# Nanobody swaps against a lipocalin-like protein

The target is a lipocalin-like domain-containing protein from Actinomycetota: MAIPPELLLGRWLHAHEEDTQDEMVFRPAAGKFPPARGRRGLDLKPDGSYAELRPGRDDRPEERAGRWTVEADDWLVVETESGASRRAMRIVAADGDAIVVRKPERE

The starting nanobody, numbered sequentially along its chain: QVQLVESGGGLVQAGGSLRLSCAASGFTDSILAMGWYRQAPGKEREFVAAIMWSGGNTYYADSVKGRFTISRDNAKNTVYLQMNSLKPEDTAVYYCAVVVNVPSLRYKYERYWGQGTQVTVSS

The predicted pose of the binder on its target:
Amino acid sequence: MAIPPELLLGRWLHAHEEDTQDEMVFRPAAGKFPPARGRRGLDLKPDGSYAELRPGRDDRPEERAGRWTVEADDWLVVETESGASRRAMRIVAADGDAIVVRKPERE
Amino acid sequence: QVQLVESGGGLVQAGGSLRLSCAASGFTDSILAMGWYRQAPGKEREFVAAIMWSGGNTYYADSVKGRFTISRDNAKNTVYLQMNSLKPEDTAVYYCAVVVNVPSLRYKYERYWGQGTQVTVSS
């Protein structure tokens, strides 16, 4: 079956310390993190609403509000309400304590 | 065969409380999450609350935050929903759900539903 949305709910921050060569790891925002300049994150709500969490402005969520879905079984698709950006992240694993995604291929 | 046994529903006056429970059995897979959904007549089934089985993080629909509390007993594979300050709009059939990892098929997930328990909140 497609990844159950229950496993994706909540506020997630990039735990870059746990990344591998090909994968990024996100952990629940309520957890403890080593010090870092700032962390990007995802806020995935049960009603399908989404906010991108960005560092930089006094750490308040300076939202890129939008929607999220799971497509093609294992793709987390996020899109801002403005429609200016749409991103798809392939989920490798989710278990309620972590979301692991494939790093985007870049040149 | 997976079984979900729900209990605790009933009739209650507005402002009252109920506690639902749901015990999961009959599976060999690991529980990843348990939760509650509800469906009122003429409406689609909607998310109420979920708890992650490892770590214990909880999530709620906005309509129930501050009034409902989900909790778990991992040893009994049981999830609870404490429902306080009940309103007539909480009237629905409440369904327990369990999400499991299928160990023989890495990255496979299954979700199972209970039969539902009726909650009726009178004004």

All structures and effects on binding here are computed predictions, not measurements.

## L32F

Could L32F cost the binder some of its grip? Yes, the predicted grip loosens sharply. The binder's Leu32, in CDR1, rests against target Leu7, but with phenylalanine there, no reliable complex emerges. The ring is hydrophobic too, so the trouble may be its size or shape. The starting sequence remains the working design.

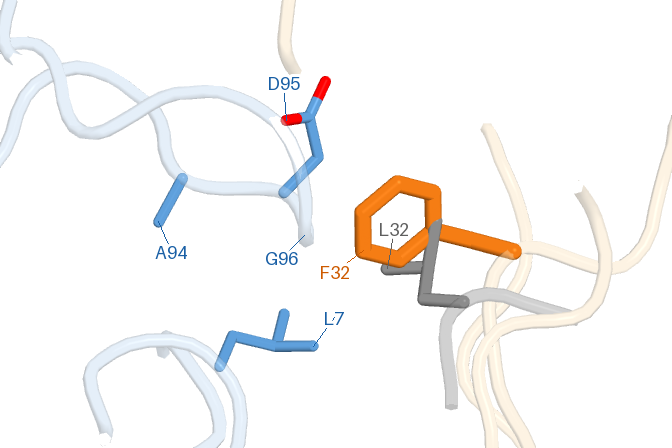
L32F near target Leu7, Ala94 and Asp95, with the old side chain gray, the new one orange and target residues blue. These views use one predicted model apiece and draw its polar contacts as dashes; the text counts only contacts that most of the models share.

## Y59M+Y109N

Is Y59M+Y109N a poorer binder than the working design? Yes, it is predicted to be far poorer, and is dropped. Binder Tyr59 covers target Leu9 and Gly10, while binder Tyr109 meets target Met1, Ile3, Pro4 and Leu7 and hydrogen-bonds to the Ala94 backbone. The variant has no dependable placement, plausibly because two broad aromatic surfaces disappear together.

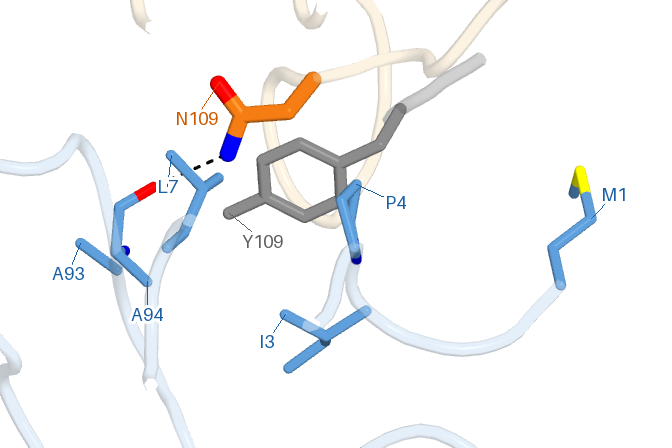
Y109N beside target Met1, Ile3, Pro4, Leu7 and Ala94.

## V99A+Y107V

How does V99A+Y107V alter the interaction? The modelled interaction is diminished, so neither swap stays. In the binder's CDR3, Val99 touches target Pro4 and Leu7, and Tyr107 touches target Val92 and Ala93. Smaller side chains may leave gaps, although the new arrangement is too uncertain to show them.

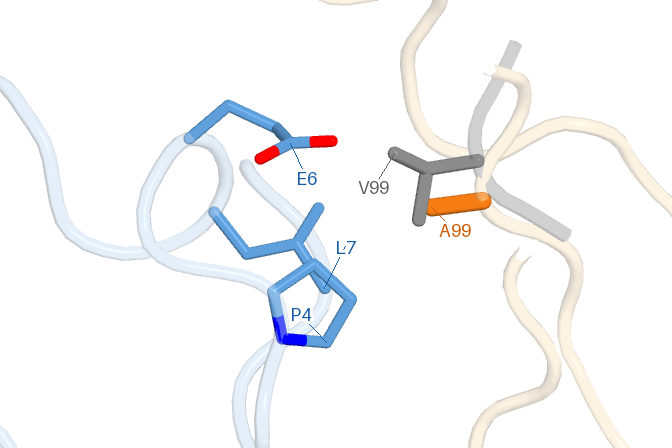
V99A beside target Pro4, Glu6 and Leu7.

## M52L

Does M52L lose affinity for the target? Yes, predicted affinity falls, and the swap is set aside. Met52, in the binder's CDR2, lies against target Leu7 and Gly96. The leucine design cannot be placed with confidence; perhaps a shorter, branched side chain cannot reach where a flexible, unbranched one does.

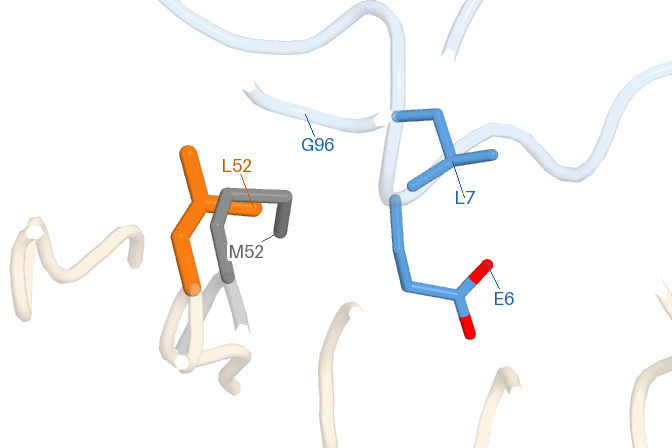
M52L beside target Glu6, Leu7 and Gly96.

## L32R+Y109W

After L32R+Y109W, how well does this nanobody bind? Probably far less well, according to the prediction, and the working design stands. The pair puts a charge where binder Leu32 meets target Leu7, and a larger ring where binder Tyr109 meets the target's N-terminal residues. Either could disturb the fit, and no convincing complex is available to tell them apart.

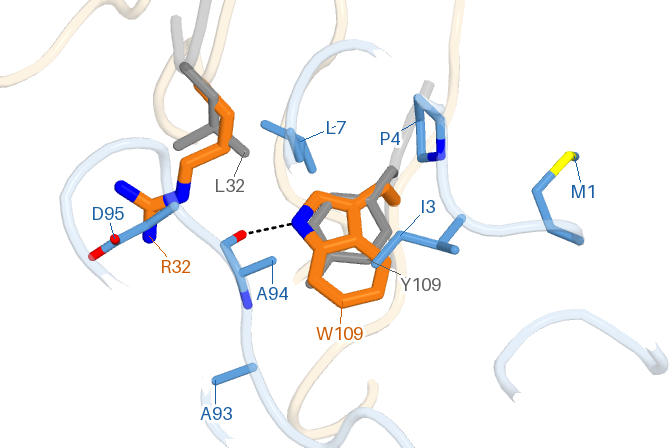
L32R+Y109W around target Ile3, Pro4, Leu7, Ala94 and Asp95.

## L32P+Y107R

Should L32P+Y107R go into affinity maturation? No; it is predicted to undermine binding severely. Binder Leu32 and Tyr107 touch nonpolar target residues, Leu7 for the first and Val92 and Ala93 for the second. Their replacements' contacts cannot be trusted, but proline may constrain CDR1, and arginine may suit that nonpolar patch poorly.

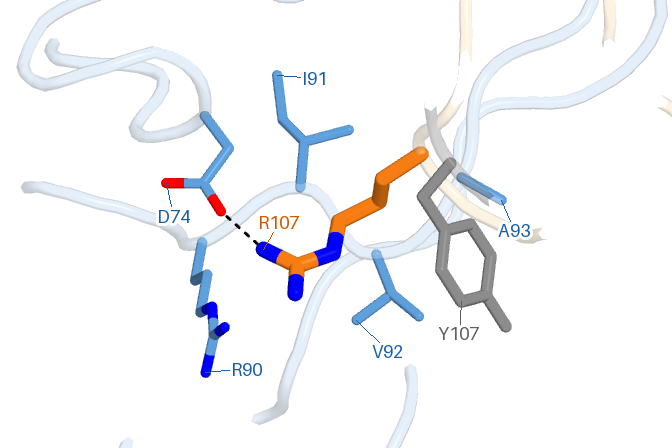
Y107R near target Asp74, Arg90, Val92 and Ala93.

## L32H+G55Y

Could L32H+G55Y loosen the binder's hold? Yes, the computed hold is much weaker, so both swaps are discarded. Histidine brings a polar ring to the binder position facing target Leu7, and tyrosine adds bulk where binder Gly55 only grazes target Asp97. No clear binding arrangement results. Losing Leu32 is a reasonable suspect, though only L32F tests it alone.

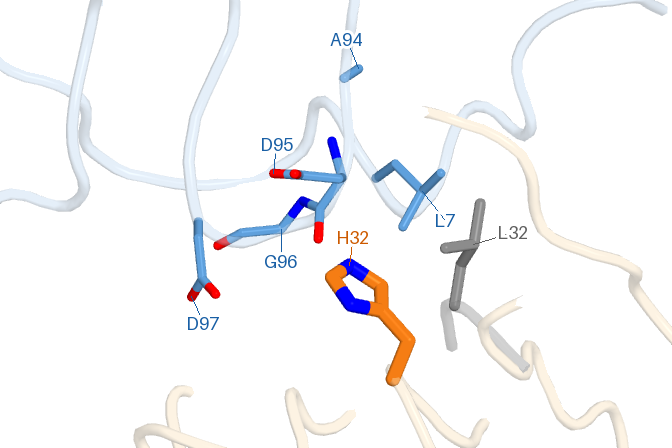
L32H near target Leu7, Asp95, Gly96 and Asp97.

## N57S+R111Q

Is N57S+R111Q a poorer binder than the working design? Yes, a much poorer one in the prediction, and it is left behind. Binder Asn57 only skirts target Pro28, Gly96 and Asp97, whereas binder Arg111 touches target Met1 and forms a salt bridge with Glu6. Neutral glutamine cannot supply that charge pairing, which may be why the variant finds no reliable position.

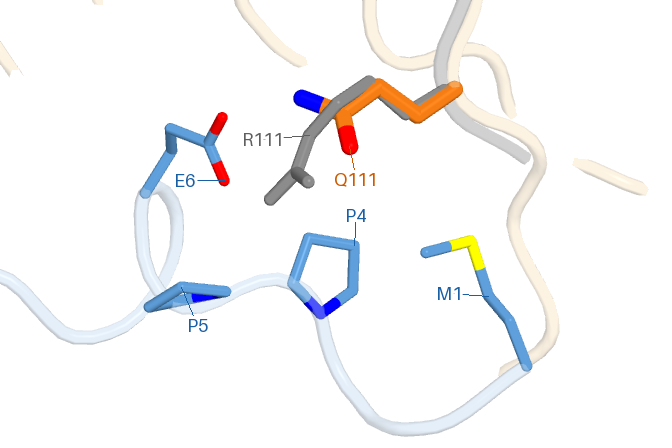
R111Q, laid onto the earlier design's pose, near target Met1, Pro4, Pro5 and Glu6.

## L105R

What does L105R do to the interaction? The predicted interaction is enhanced, and this becomes the working design. Neither leucine nor arginine at this position in the binder's CDR3 makes a lasting contact with the target, so the contacts do not explain the gain.

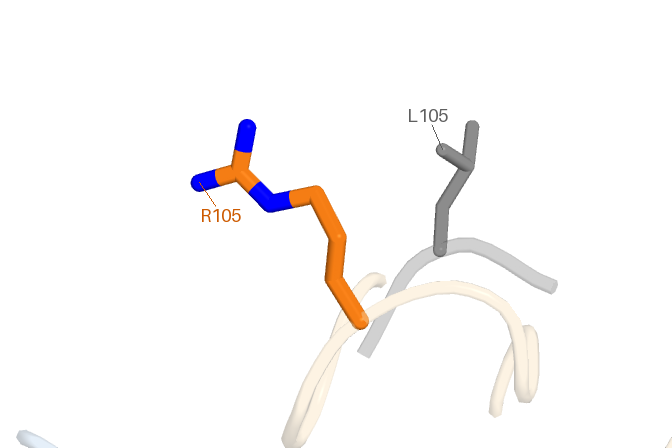
L105R, with no target residue close enough to be drawn.

## M52R+S54H

Does M52R+S54H lose affinity? No, predicted affinity is roughly preserved, and the working design stays. Binder Met52 touches target Glu6, Leu7 and Gly96; arginine instead hydrogen-bonds to the target backbone at Glu6, Leu7 and Leu9 and leans on Trp12 and Gly96. Binder position 54 has no steady partner in either design. Small contacts come and go elsewhere, and losses at target Met1 and Asp95 may offset the new bonds.

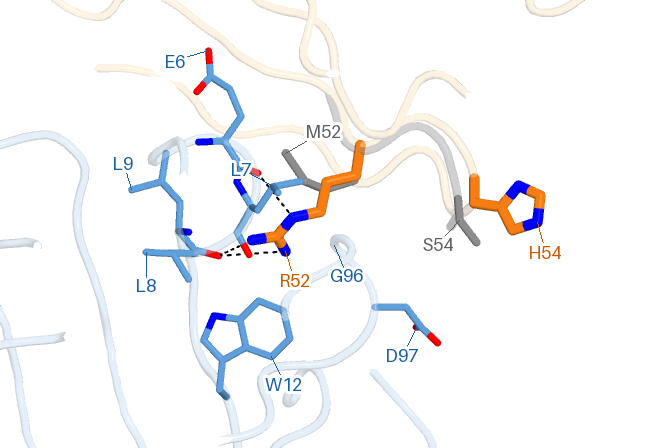
M52R+S54H near target Glu6, Leu7, Leu9, Trp12 and Gly96.

## G55R+N57L

How well does the nanobody bind after G55R+N57L? It is expected to bind about as well as before, and the pair is not adopted. Binder Arg55 reaches target Asp97, which glycine does not steadily touch, and binder Leu57 firms up a faint contact with target Pro28. These additions may be too peripheral to matter.

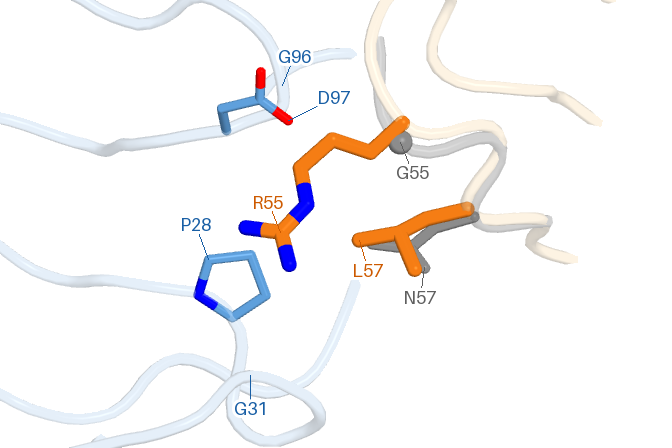
G55R+N57L near target Pro28, Gly31, Gly96 and Asp97.

## A33E+R111K

Does A33E+R111K belong in affinity maturation? No; modelled binding suffers greatly. Binder Ala33 sits just at the edge of target Glu6 and Leu7, so glutamate there could repel Glu6. Lysine keeps the charge of binder Arg111 but lacks the forked guanidinium group that pairs with the same target glutamate. Without a trustworthy structure, both explanations remain inferences.

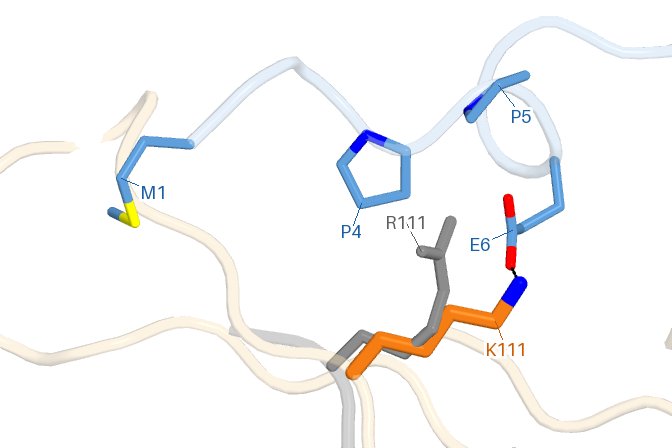
R111K beside target Met1, Pro4, Pro5 and Glu6.

## Y107V+Y109F

Could Y107V+Y109F cost the binder some grip? Yes, a great deal of predicted grip is lost, and both tyrosines stay. Binder Tyr107 now only brushes target Val92, while binder Tyr109 nestles among target Met1, Ile3, Pro4, Leu7 and Ala94. Phenylalanine lacks the hydroxyl for hydrogen bonding to the Ala94 backbone. That may matter, but the new contacts are uncertain, and Y107V also appears in an earlier losing pair.

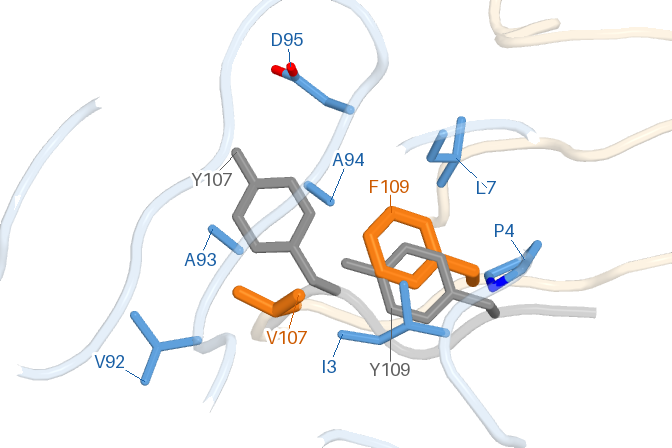
Y107V+Y109F near target Ile3, Pro4, Leu7, Val92 and Ala94.

## M52K+Y59F

Is M52K+Y59F a poorer binder than the working design? No, it is predicted to be a better one, and both swaps are carried forward. Binder Lys52 gives up methionine's contacts with target Glu6 and Leu7, stays against Gly96, and hydrogen-bonds to the backbones of Leu9 and Gly96. An amine on a flexible chain is well suited to backbone carbonyls.

Binder Phe59 still covers target Leu9 and Gly10, though it loses the hydrogen bond that Tyr59 by now makes to the Leu9 backbone. Lysine may be taking over that role, but neither swap is tested alone. Binder Tyr109 also loses its bond to target Ala94, which suggests that bond is not indispensable.

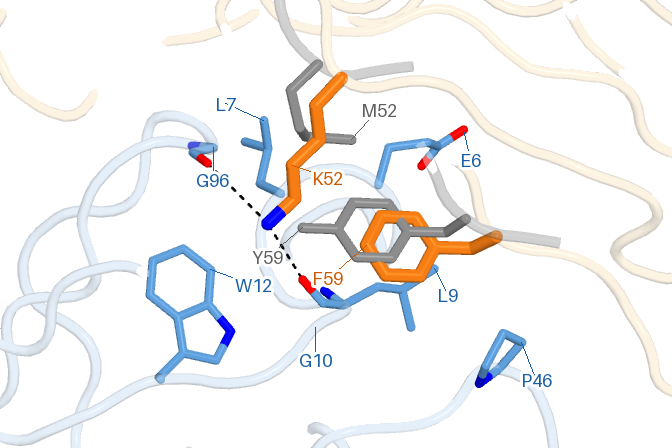
M52K+Y59F near target Leu7, Leu9, Gly10 and Gly96.

## L32G+R111N

How does L32G+R111N change the interaction? The computed interaction is greatly diminished, and the pair is rejected. Glycine removes the binder side chain that meets target Leu7 and Asp95. Short, neutral asparagine replaces an arginine that touches target Met1 and Pro4 and pairs with Glu6. The nanobody has no convincing placement, plausibly from losing nonpolar and charged contacts together.

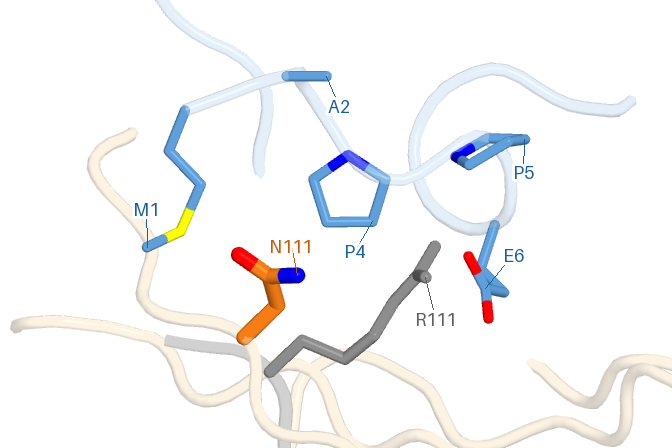
R111N beside target Met1, Pro4 and Glu6.

## M34E

Does M34E give up affinity? No, computed affinity is about the same, and the working design keeps methionine. Neither residue at binder position 34 steadily touches the target. Elsewhere, binder Tyr109 regains its bond to target Ala94, while binder Ala33 and Arg111 lose contact with target Glu6 and Pro4, respectively. This position usually points into the nanobody core, so a charge could still harm folding.

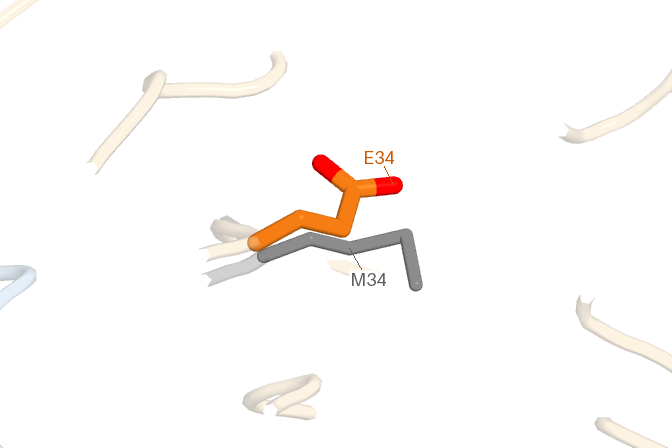
M34E, with no target residue near enough to appear.

## L32P+Y107F

After L32P+Y107F, how well does the design bind? Probably less well, the prediction says, so it is not kept. Binder Phe107 extends tyrosine's contact with target Val92 to Ile3, Asp74 and Ile91, and binder Arg105 reaches target Met1. Binder Pro32 retains target Leu7 but loses Asp95. The cost of proline may outweigh the additions: more contacts need not mean a better interface.

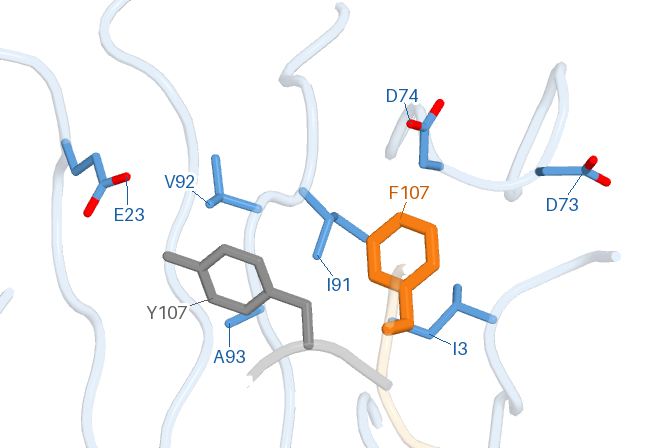
Y107F near target Ile3, Asp74, Ile91 and Val92.

## A97L+R106N

Should A97L+R106N go into affinity maturation? Yes; it is predicted to boost binding and joins the working design. Binder Ala97 hardly reaches target Glu6, whereas leucine lies against it, perhaps filling spare space. Binder Asn106 drops arginine's faint contact with target Ala93. Binder Tyr109 recovers its bond to target Ala94, while binder Ala33 and Tyr37 lose some close contact with target Glu6. The credit belongs to the pair, since neither swap is isolated.

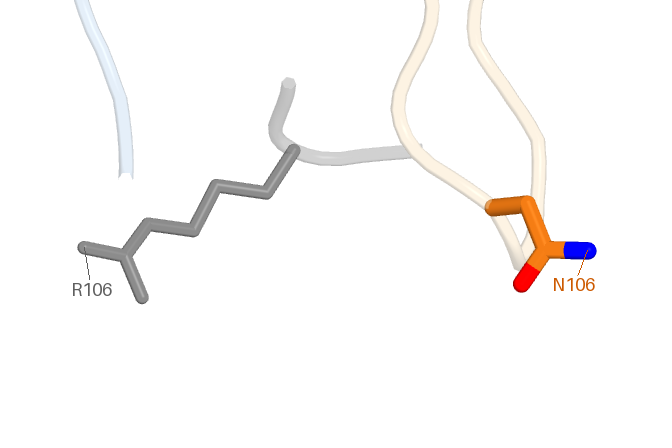
R106N, with the old binder laid onto the new pose and no target residue close enough to be drawn.

## P103R

How does P103R affect the interaction? It leaves the modelled interaction essentially unaltered and is not carried forward. Neither proline nor arginine at binder position 103 engages the target consistently. Set beside L105R, this suggests that adding positive charge to CDR3 is no general recipe.

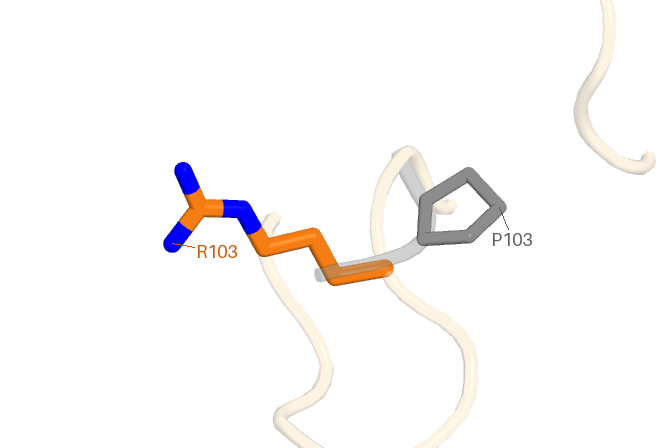
P103R, with no target residue within drawing distance.

## M52K+Y59F+A97L+L105R+R106N

The best design overall carries these five swaps. It has a confidently modelled interface and is predicted to bind far better than the starting nanobody.

Its sequence is: QVQLVESGGGLVQAGGSLRLSCAASGFTDSILAMGWYRQAPGKEREFVAAIKWSGGNTFYADSVKGRFTISRDNAKNTVYLQMNSLKPEDTAVYYCLVVVNVPSRNYKYERYWGQGTQVTVSS

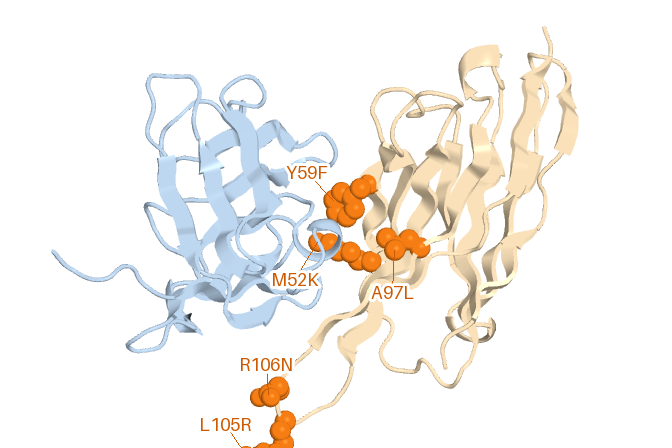
The whole final complex, with the target pale blue, the binder pale orange and the side chains that differ from the start as orange spheres.

What, then, does this target want from a binder? The predictions favor a close nonpolar fit around its N-terminal residues and short helix. Binder Leu32, Val99 and Tyr109 surround target Leu7, and Tyr109 also reaches Ile3, Pro4 and the Ala94 backbone. Nearby, the aromatic rings of binder Phe47 and Phe59 cover target Leu9.

They also favor specific polar partners. Target Glu6 receives a salt bridge from binder Arg111 and a hydrogen bond from binder Tyr37, with binder Leu97 alongside. At binder position 52, a long, flexible donor suits the target backbone, with lysine favored in the company of Phe59. Binder Arg105 is favored too, for reasons the contacts leave open.

The predictions argue against leucine at binder position 52 and, on the evidence of paired swaps, against shrinking Val99 or putting an acid beside target Glu6. Extra contacts from binder positions 55 and 57 bring no evident gain. Above all, they favor keeping binder Leu32, Tyr109 and Arg111: although most of those swaps come in pairs, every design that replaces one of them is predicted to bind less well.